Q: The target is a DUF3788 domain-containing protein from Enterococcus: MEWNDKFSRENQPEIADVTEYIGTKEWDKLYHELTEVIGAKPKLEHSRCSIPGWNMKFKKKGKNLCTAYPQAGQVQVLIIANQQYQTEIEAVIATSDERIQKAYEKYDFFNGGKWLIFDINDEEILADALKLIQFRLL

The starting minibinder is: MPLYDVYISAKKLDDKGNYLVSILIIDRKGRKKFKERIATDDELQDVVAGYMRLAQRGIVNLTLIQN

A model of the two together, with the target as the first chain:
């Protein structure tokens, strides 16, 4: 069942529902790292402006560190790589998974950042994603 | 699975954070769809990300137009 079919705008999921729908160890670890280690606050918001669905935003100090898009059995994330730290970010990209390198190269800078969209489907991509998220805290 | 190329431009309309977002979607047969909408600062990220996700396997071109 598609995510928005299960949880419509009028039927907001609980955080536990998101965890169950995704159902991966990588999501459990990402959520733990963002909330318990980094101290970001999760917030569910229903997309009103594009493809409909409940998305989870992780905010700290007024900054959105990443956005998670739940899918059946996996999660897609958006991380915006701030152009201010382009040199440091590119050093991380150069040693990251090829899928992340391709995402970085696919998109031009827009509004002061590169918009990286990729799936979190193993521990290596998860570790790379967490490194990139740290730049949002600077 | 459909492959789309997506060209997104956002033109700042005023000093109050309103943007005209123009989206051109091109399928593999070259058929074009054009969409426009007004978006606020708060909405802009979600609008742009939504169309980027639609064209995940195609070309994505993003342009910000300053007045």
């Amino acid at each position: 069942m598609e995510w928005n079919d299960k949880f419509s705008r009028e039927n907001q999921p609980e955080i536990a529902d998101v965890t169950e729908y995704i159902g991966t160890k990588e999501w459990d670890k990402l959520y733990h790292e963002l909330t318990e280690v980094i101290g970001a606050k999760p917030k569910l918001e229903h997309s009103r402006c594009s493809i409909p669905g409940w998305n989870m935003k992780f905010k700290k100090k007024g900054k959105n560190l990443c956005t998670a898009y739940p899918q059946a059995g996996q999660v897609q994330v958006l991380i915006i790589a701030n152009q201010q730290y382009q040199t440091e970010i590119e050093a991380v990209i150069a040693t990251s998974d090829e899928r992340i390198q391709k995402a970085y190269e696919k998109y031009d800078f827009f509004n002061g950042g590169k918009w990286l969209i990729f799936d979190i489907n193993d521990e290596e991509i998860l570790a790379d994603a967490l490194k990139l998220i740290q730049f949002r805290l600077l | 699975m459909p492959l789309y190329d997506v060209y997104i431009s956002a033109k700042k309309l005023d000093d109050k954070g309103n943007y005209l977002v123009s989206i051109l979607i091109i399928d593999r047969k070259g058929r074009k769809k054009f969409k426009e909408r007004i978006a606020t600062d708060d909405e802009l990220q979600d609008v742009v990300a939504g169309y980027m996700r639609l064209a995940q396997r195609g070309i994505v071109n993003l342009t910000l137009i300053q007045n």

A: Nothing here is measured in a lab: every structure and outcome is a computer prediction.

Q: Does M52W with R57Y weaken the binder's interaction with the target?

A: Yes, it is predicted to weaken. In the binder's helix, M52 lies against the target's Y107, W115 and I117, while R57 grazes target K106. The mutant has no reliable placement, so its contacts are unknown. Tryptophan may be too bulky, but either mutation could be responsible.

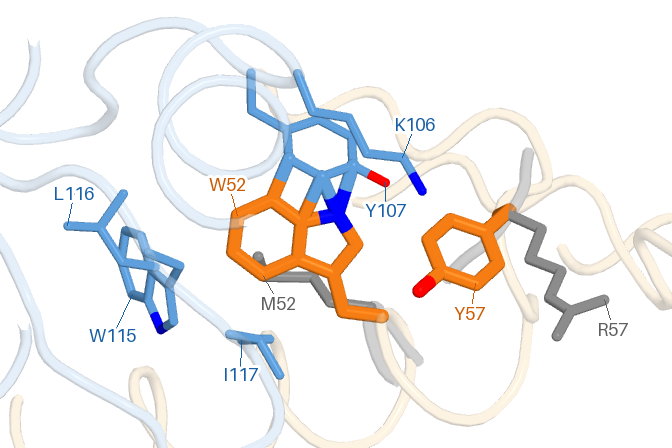
M52W and R57Y near target K106, Y107, W115 and I117, with old side chains gray, new ones orange and target residues blue. Throughout, dashed lines are the polar contacts of just the one model drawn; some don't hold up in repeat predictions, and the text doesn't count them.

Q: Say whether Q66N hurts or helps binding.

A: Neither, by prediction. Neither amide makes lasting contact with the target from this loop, so the starting design stays.

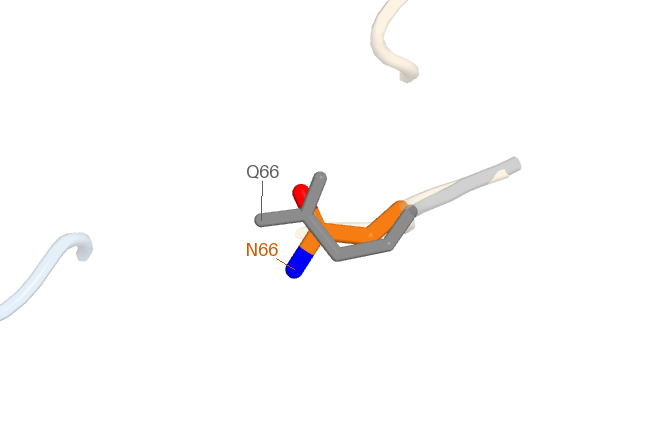
Q66N, with no target residue close enough to draw.

Q: Should the M52L mutant bind worse than the running best?

A: No, it should bind far better, and it becomes the running best. Leucine meets the same target residues, Y107, W115 and I117, but the binder shifts. Its Y19 reaches target N111 and its D42 forms a salt bridge with target K59, despite nearing target E45, while its L62 leaves target F110. The branched side chain may seat the helix differently.

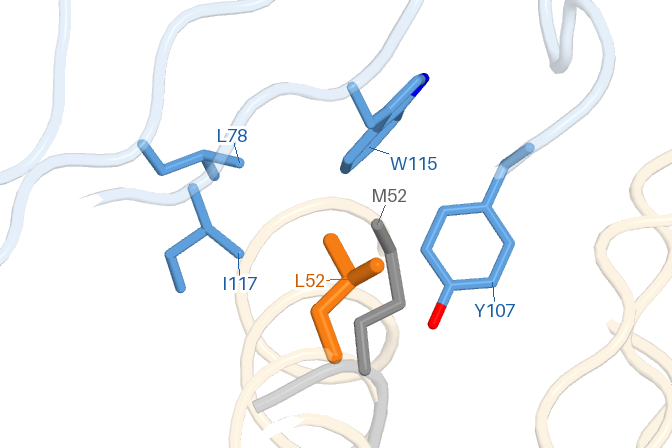
M52L beside target L78, Y107, W115 and I117.

Q: How does binding shift, if at all, with R53K and L62F?

A: Predicted binding shifts far downward. In the helix, lysine keeps arginine's contacts with target I51 and I117 but loses Y69 and the hydrogen bond to Q76. On the fourth strand, phenylalanine touches target Y107 as leucine did. The losses around 53 may matter, but neither mutation is isolated.

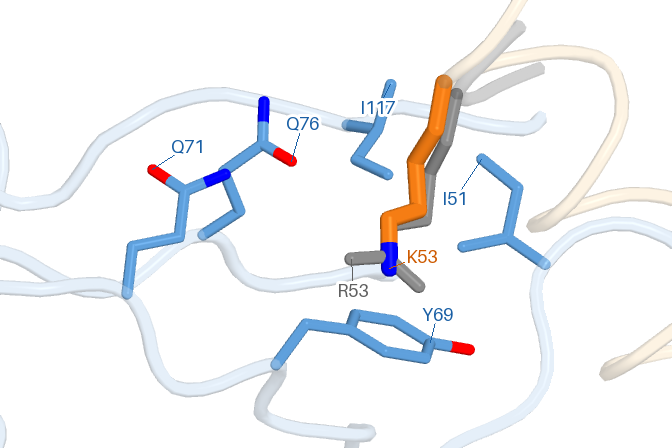
R53K among target I51, Y69, Q76 and I117.

Q: What happens to affinity with D42L and R53Y?

A: Predicted affinity holds steady. In the helix, L42 gives up the salt bridge to target K59, escapes the like charge of E45, and rests against K57 and N64. Y53 keeps target I51 and hydrogen-bonds to Q71, losing Y69, Q76 and I117. Gains and losses may cancel.

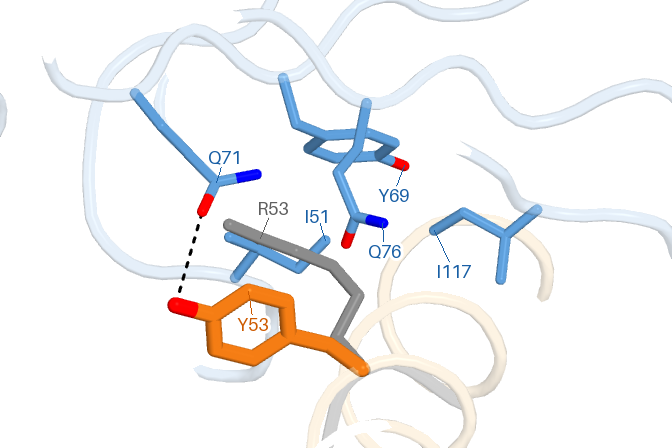
R53Y among target I51, Y69, Q71 and Q76.

Q: Give me a call on I8R: keep, cut, or indifferent?

A: Cut; predicted binding worsens. Both side chains only brush target F110 from the first strand, and binder Q56 loses its packing against target I117. A charge may suit this hydrophobic spot poorly.

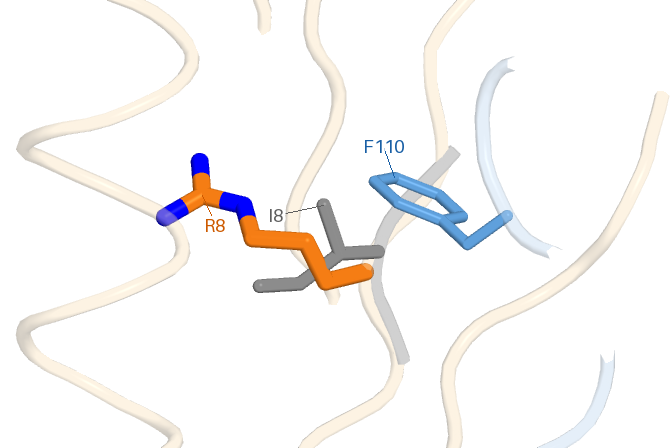
I8R near target F110.

Q: Does A10I weaken the interaction?

A: No, the modelled interaction is essentially unaffected. On the first strand, isoleucine keeps alanine's contact with target F110 and adds N111, so there seems to be room but no reward.

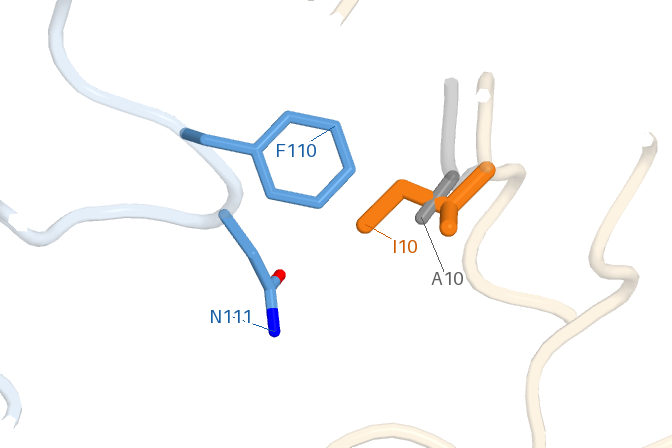
A10I beside target F110 and N111.

Q: Say whether Q45E with R53V hurts or helps.

A: Neither, as computed. In the helix, the new glutamate still lies against target I80 and W115 but loses glutamine's hydrogen bond to N64. Valine keeps target Y69 and I117, trades I51 for P52, and loses the bond to Q76. Binder R57 gains a hydrogen bond to target P70's backbone, perhaps compensating.

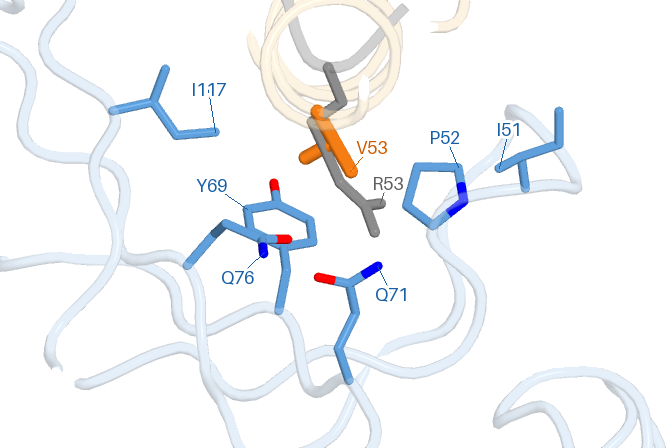
R53V among target P52, Y69, Q76 and I117.

Q: Should the mutant with L44A and R57Y bind worse than the running best?

A: Yes, it is expected to be worse. Alanine loses the light contacts L44 makes from the helix to target F110, N111 and W115. Y57 keeps target I51 and adds a hydrogen bond to Q71, but binder Q45 and Q56 lose theirs to target N64 and Q76. Both mutants containing R57Y fare worse, though it never appears alone.

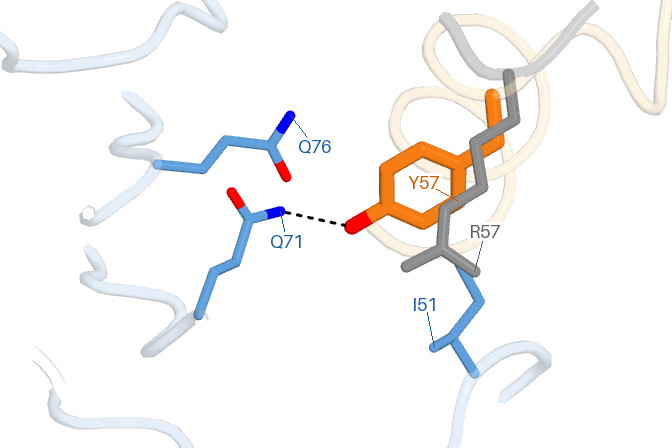
R57Y near target I51, Q71 and Q76.

Q: How does binding shift with I8M and Q56R?

A: It doesn't shift in the prediction. M8 meets target F110 more fully. In the helix, R56 keeps glutamine's packing and backbone hydrogen bond with target I117, and swaps the bond to Q76 for a salt bridge with D119, perhaps an even trade.

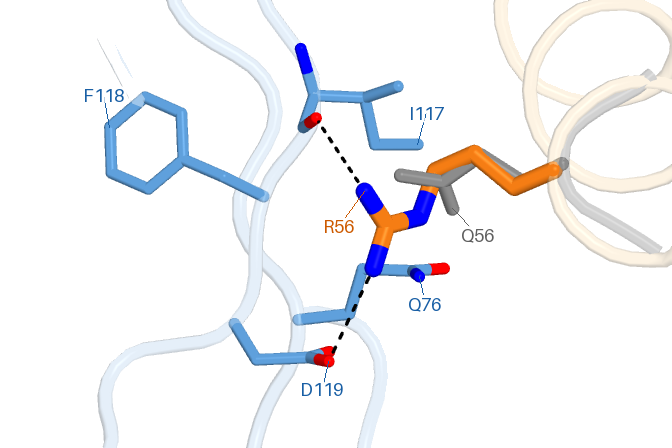
Q56R beside target Q76, I117 and D119.

Q: What happens to affinity with D42E?

A: Computed affinity holds steady. The longer acid forms salt bridges with target K57 as well as K59, but remains near the like-charged E45. Binder Q56 also loses its bond to target Q76, which may offset any gain.

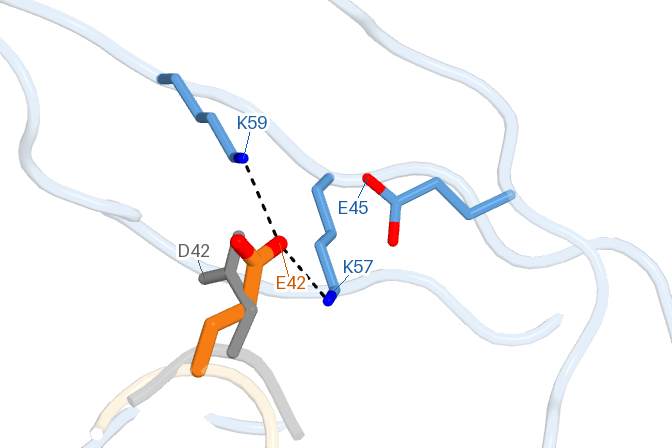
D42E near target E45, K57 and K59.

Q: Your call on L52F?

A: Indifferent; predicted binding is flat. Phenylalanine touches target Y107, W115 and I117 as leucine does, so this hydrophobic patch apparently accepts a ring. A new salt bridge from binder D41 to target R136 brings no net benefit.

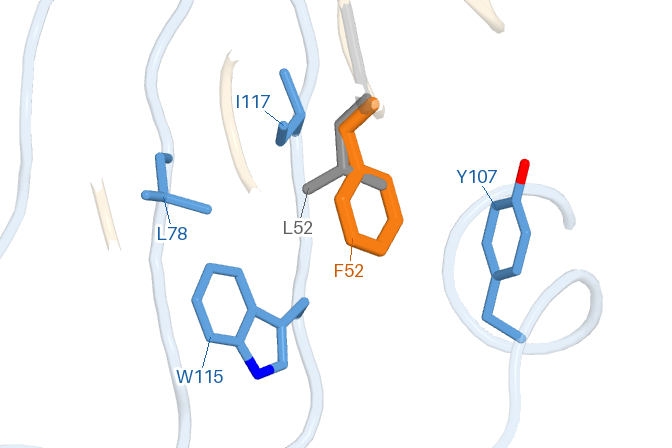
L52F beside target Y107, W115 and I117.

Q: Does L44N weaken the interaction?

A: Yes, the prediction is weaker. Leucine skims target F110, N111 and W115, and asparagine skims only N111 and W115. So small a contact change explains little, though a polar amide may suit these rings poorly, and asparagine is less comfortable in helices.

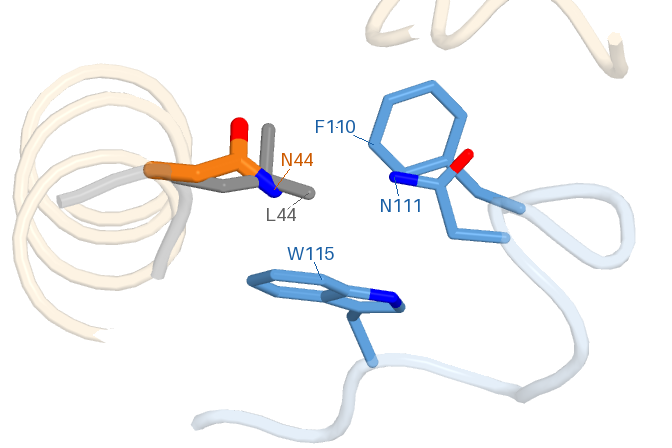
L44N near target F110, N111 and W115.

Q: Say whether R53M hurts or helps.

A: It is predicted to help, and joins M52L in the running best. Methionine keeps target Y69 and I117 while giving up I51 and the hydrogen bond to Q76. Binder D46 gains a hydrogen bond to target Y69, and binder L44 settles against target W115. A flexible, uncharged chain plausibly fits here better than arginine.

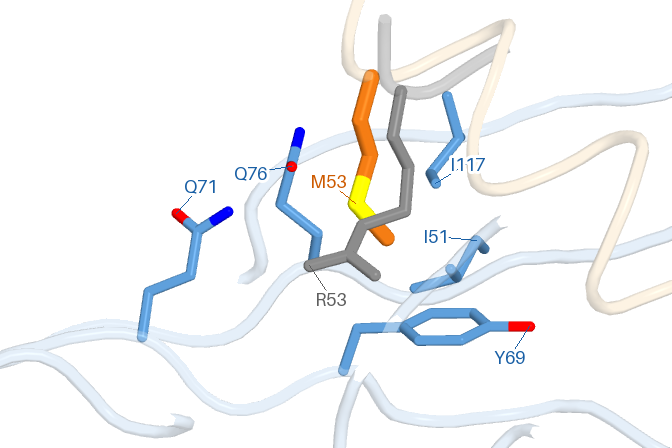
R53M among target I51, Y69, Q76 and I117.

Q: Should the mutant with M1G and L52M bind worse than the running best?

A: No, it should bind better, and both mutations carry forward. Position 1, at the chain's tip, makes no lasting target contact either way. L52 by now touches only target Y107 and I117, whereas methionine also reaches L78, W115 and L116. That suggests the best residue at 52 depends on its neighbor, since leucine wins beside R53, but a contribution from M1G cannot be excluded.

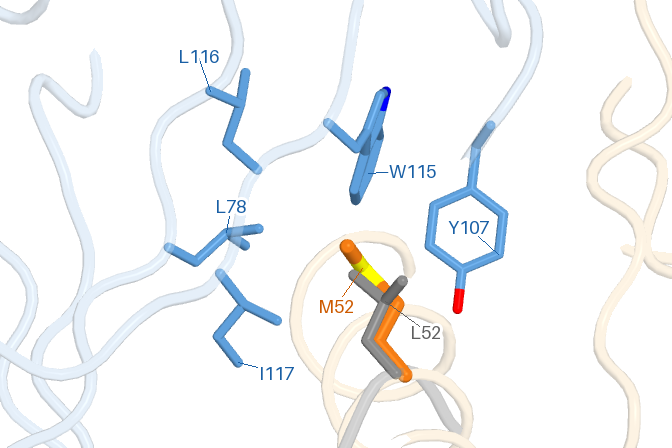
L52M among target L78, Y107, W115, L116 and I117.

Q: How does binding shift with Y19R?

A: Modelled binding doesn't shift. On the second strand, arginine keeps tyrosine's contact with target N111 and adds a hydrogen bond to it. Such a bond may gain little over bonding to water.

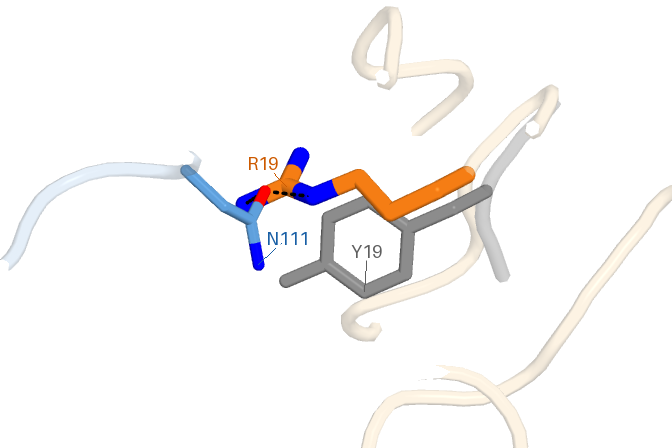
Y19R beside target N111.

Q: What happens to affinity with D46W and L64W?

A: Predicted affinity falls sharply. In the helix, D46 hydrogen-bonds to target N55 and Y69 and forms a salt bridge with K57. Tryptophan loses these, keeping target S47 and C49 and bonding to E45 instead. On the fourth strand, W64 keeps target Y107 and F110 and adds a backbone hydrogen bond to D108. Binder M52 also loses target L78 and L116. The broken polar network is the likelier cause, but the mutations are not separated.

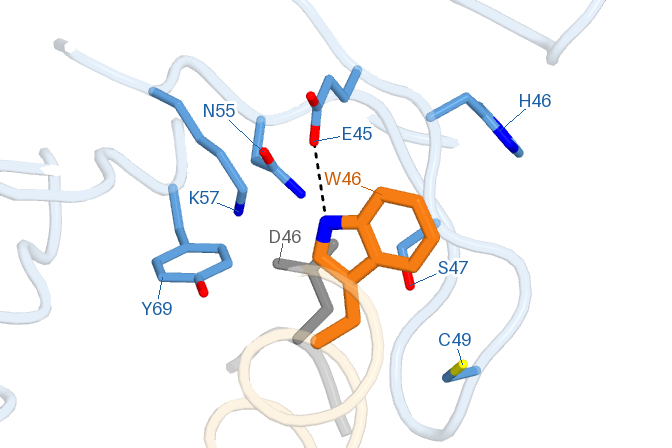
D46W among target E45, S47, C49, N55, K57 and Y69.

Q: Keep, cut, or indifferent on L62M?

A: Indifferent; expected binding is flat. Methionine lies against target Y107 as leucine does, and binder V48 loses target F110 at no apparent cost.

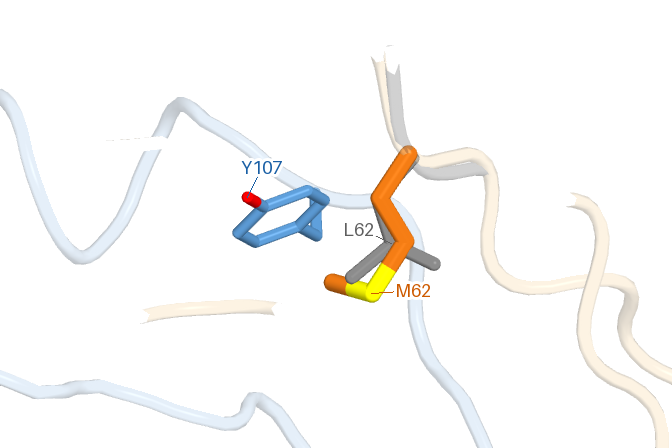
L62M beside target Y107.

Q: Which design is best overall?

A: The one with M1G and R53M, and methionine restored at 52. It is predicted to bind far better than the start, with a confidently modelled interface: GPLYDVYISAKKLDDKGNYLVSILIIDRKGRKKFKERIATDDELQDVVAGYMMLAQRGIVNLTLIQN

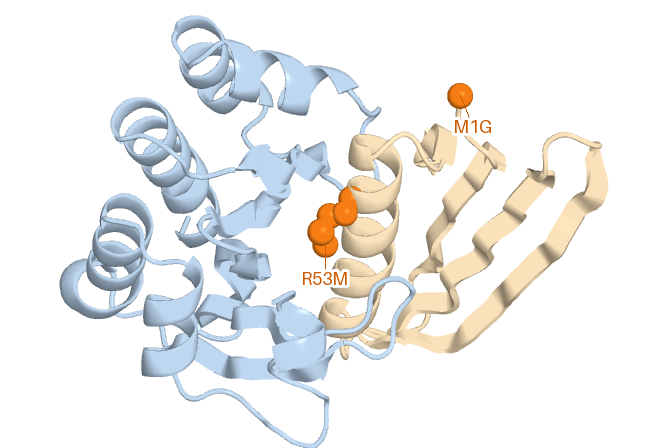
The final complex, target pale blue and binder pale orange, with side chains that differ from the start as orange spheres.

Q: What does this target want from a binder?

A: The predictions favor a helix that covers the target's hydrophobic face. Binder M52 sits among target L78, Y107, W115, L116 and I117, and M53 against Y69 and I117. Both positions suit flexible nonpolar side chains, best chosen together. Binder I8, A10, L44, V48, L62 and L64 add nonpolar cover around target Y107 and F110.

Polar contacts flank this core. Binder D46 offers a small acid to target N55, K57 and Y69, while binder Q45 and Q56 hydrogen-bond to target N64, Q76 and the backbone of I117. Positions 42, 45 and 56 appear to tolerate substitution, and an extra salt bridge or hydrogen bond does not reliably improve predicted binding.

The predictions argue against arginine at 8 and asparagine at 44. M52W, R57Y, L44A, R53K, L62F, D46W and L64W also call for caution, though each fares worse only as part of a pair.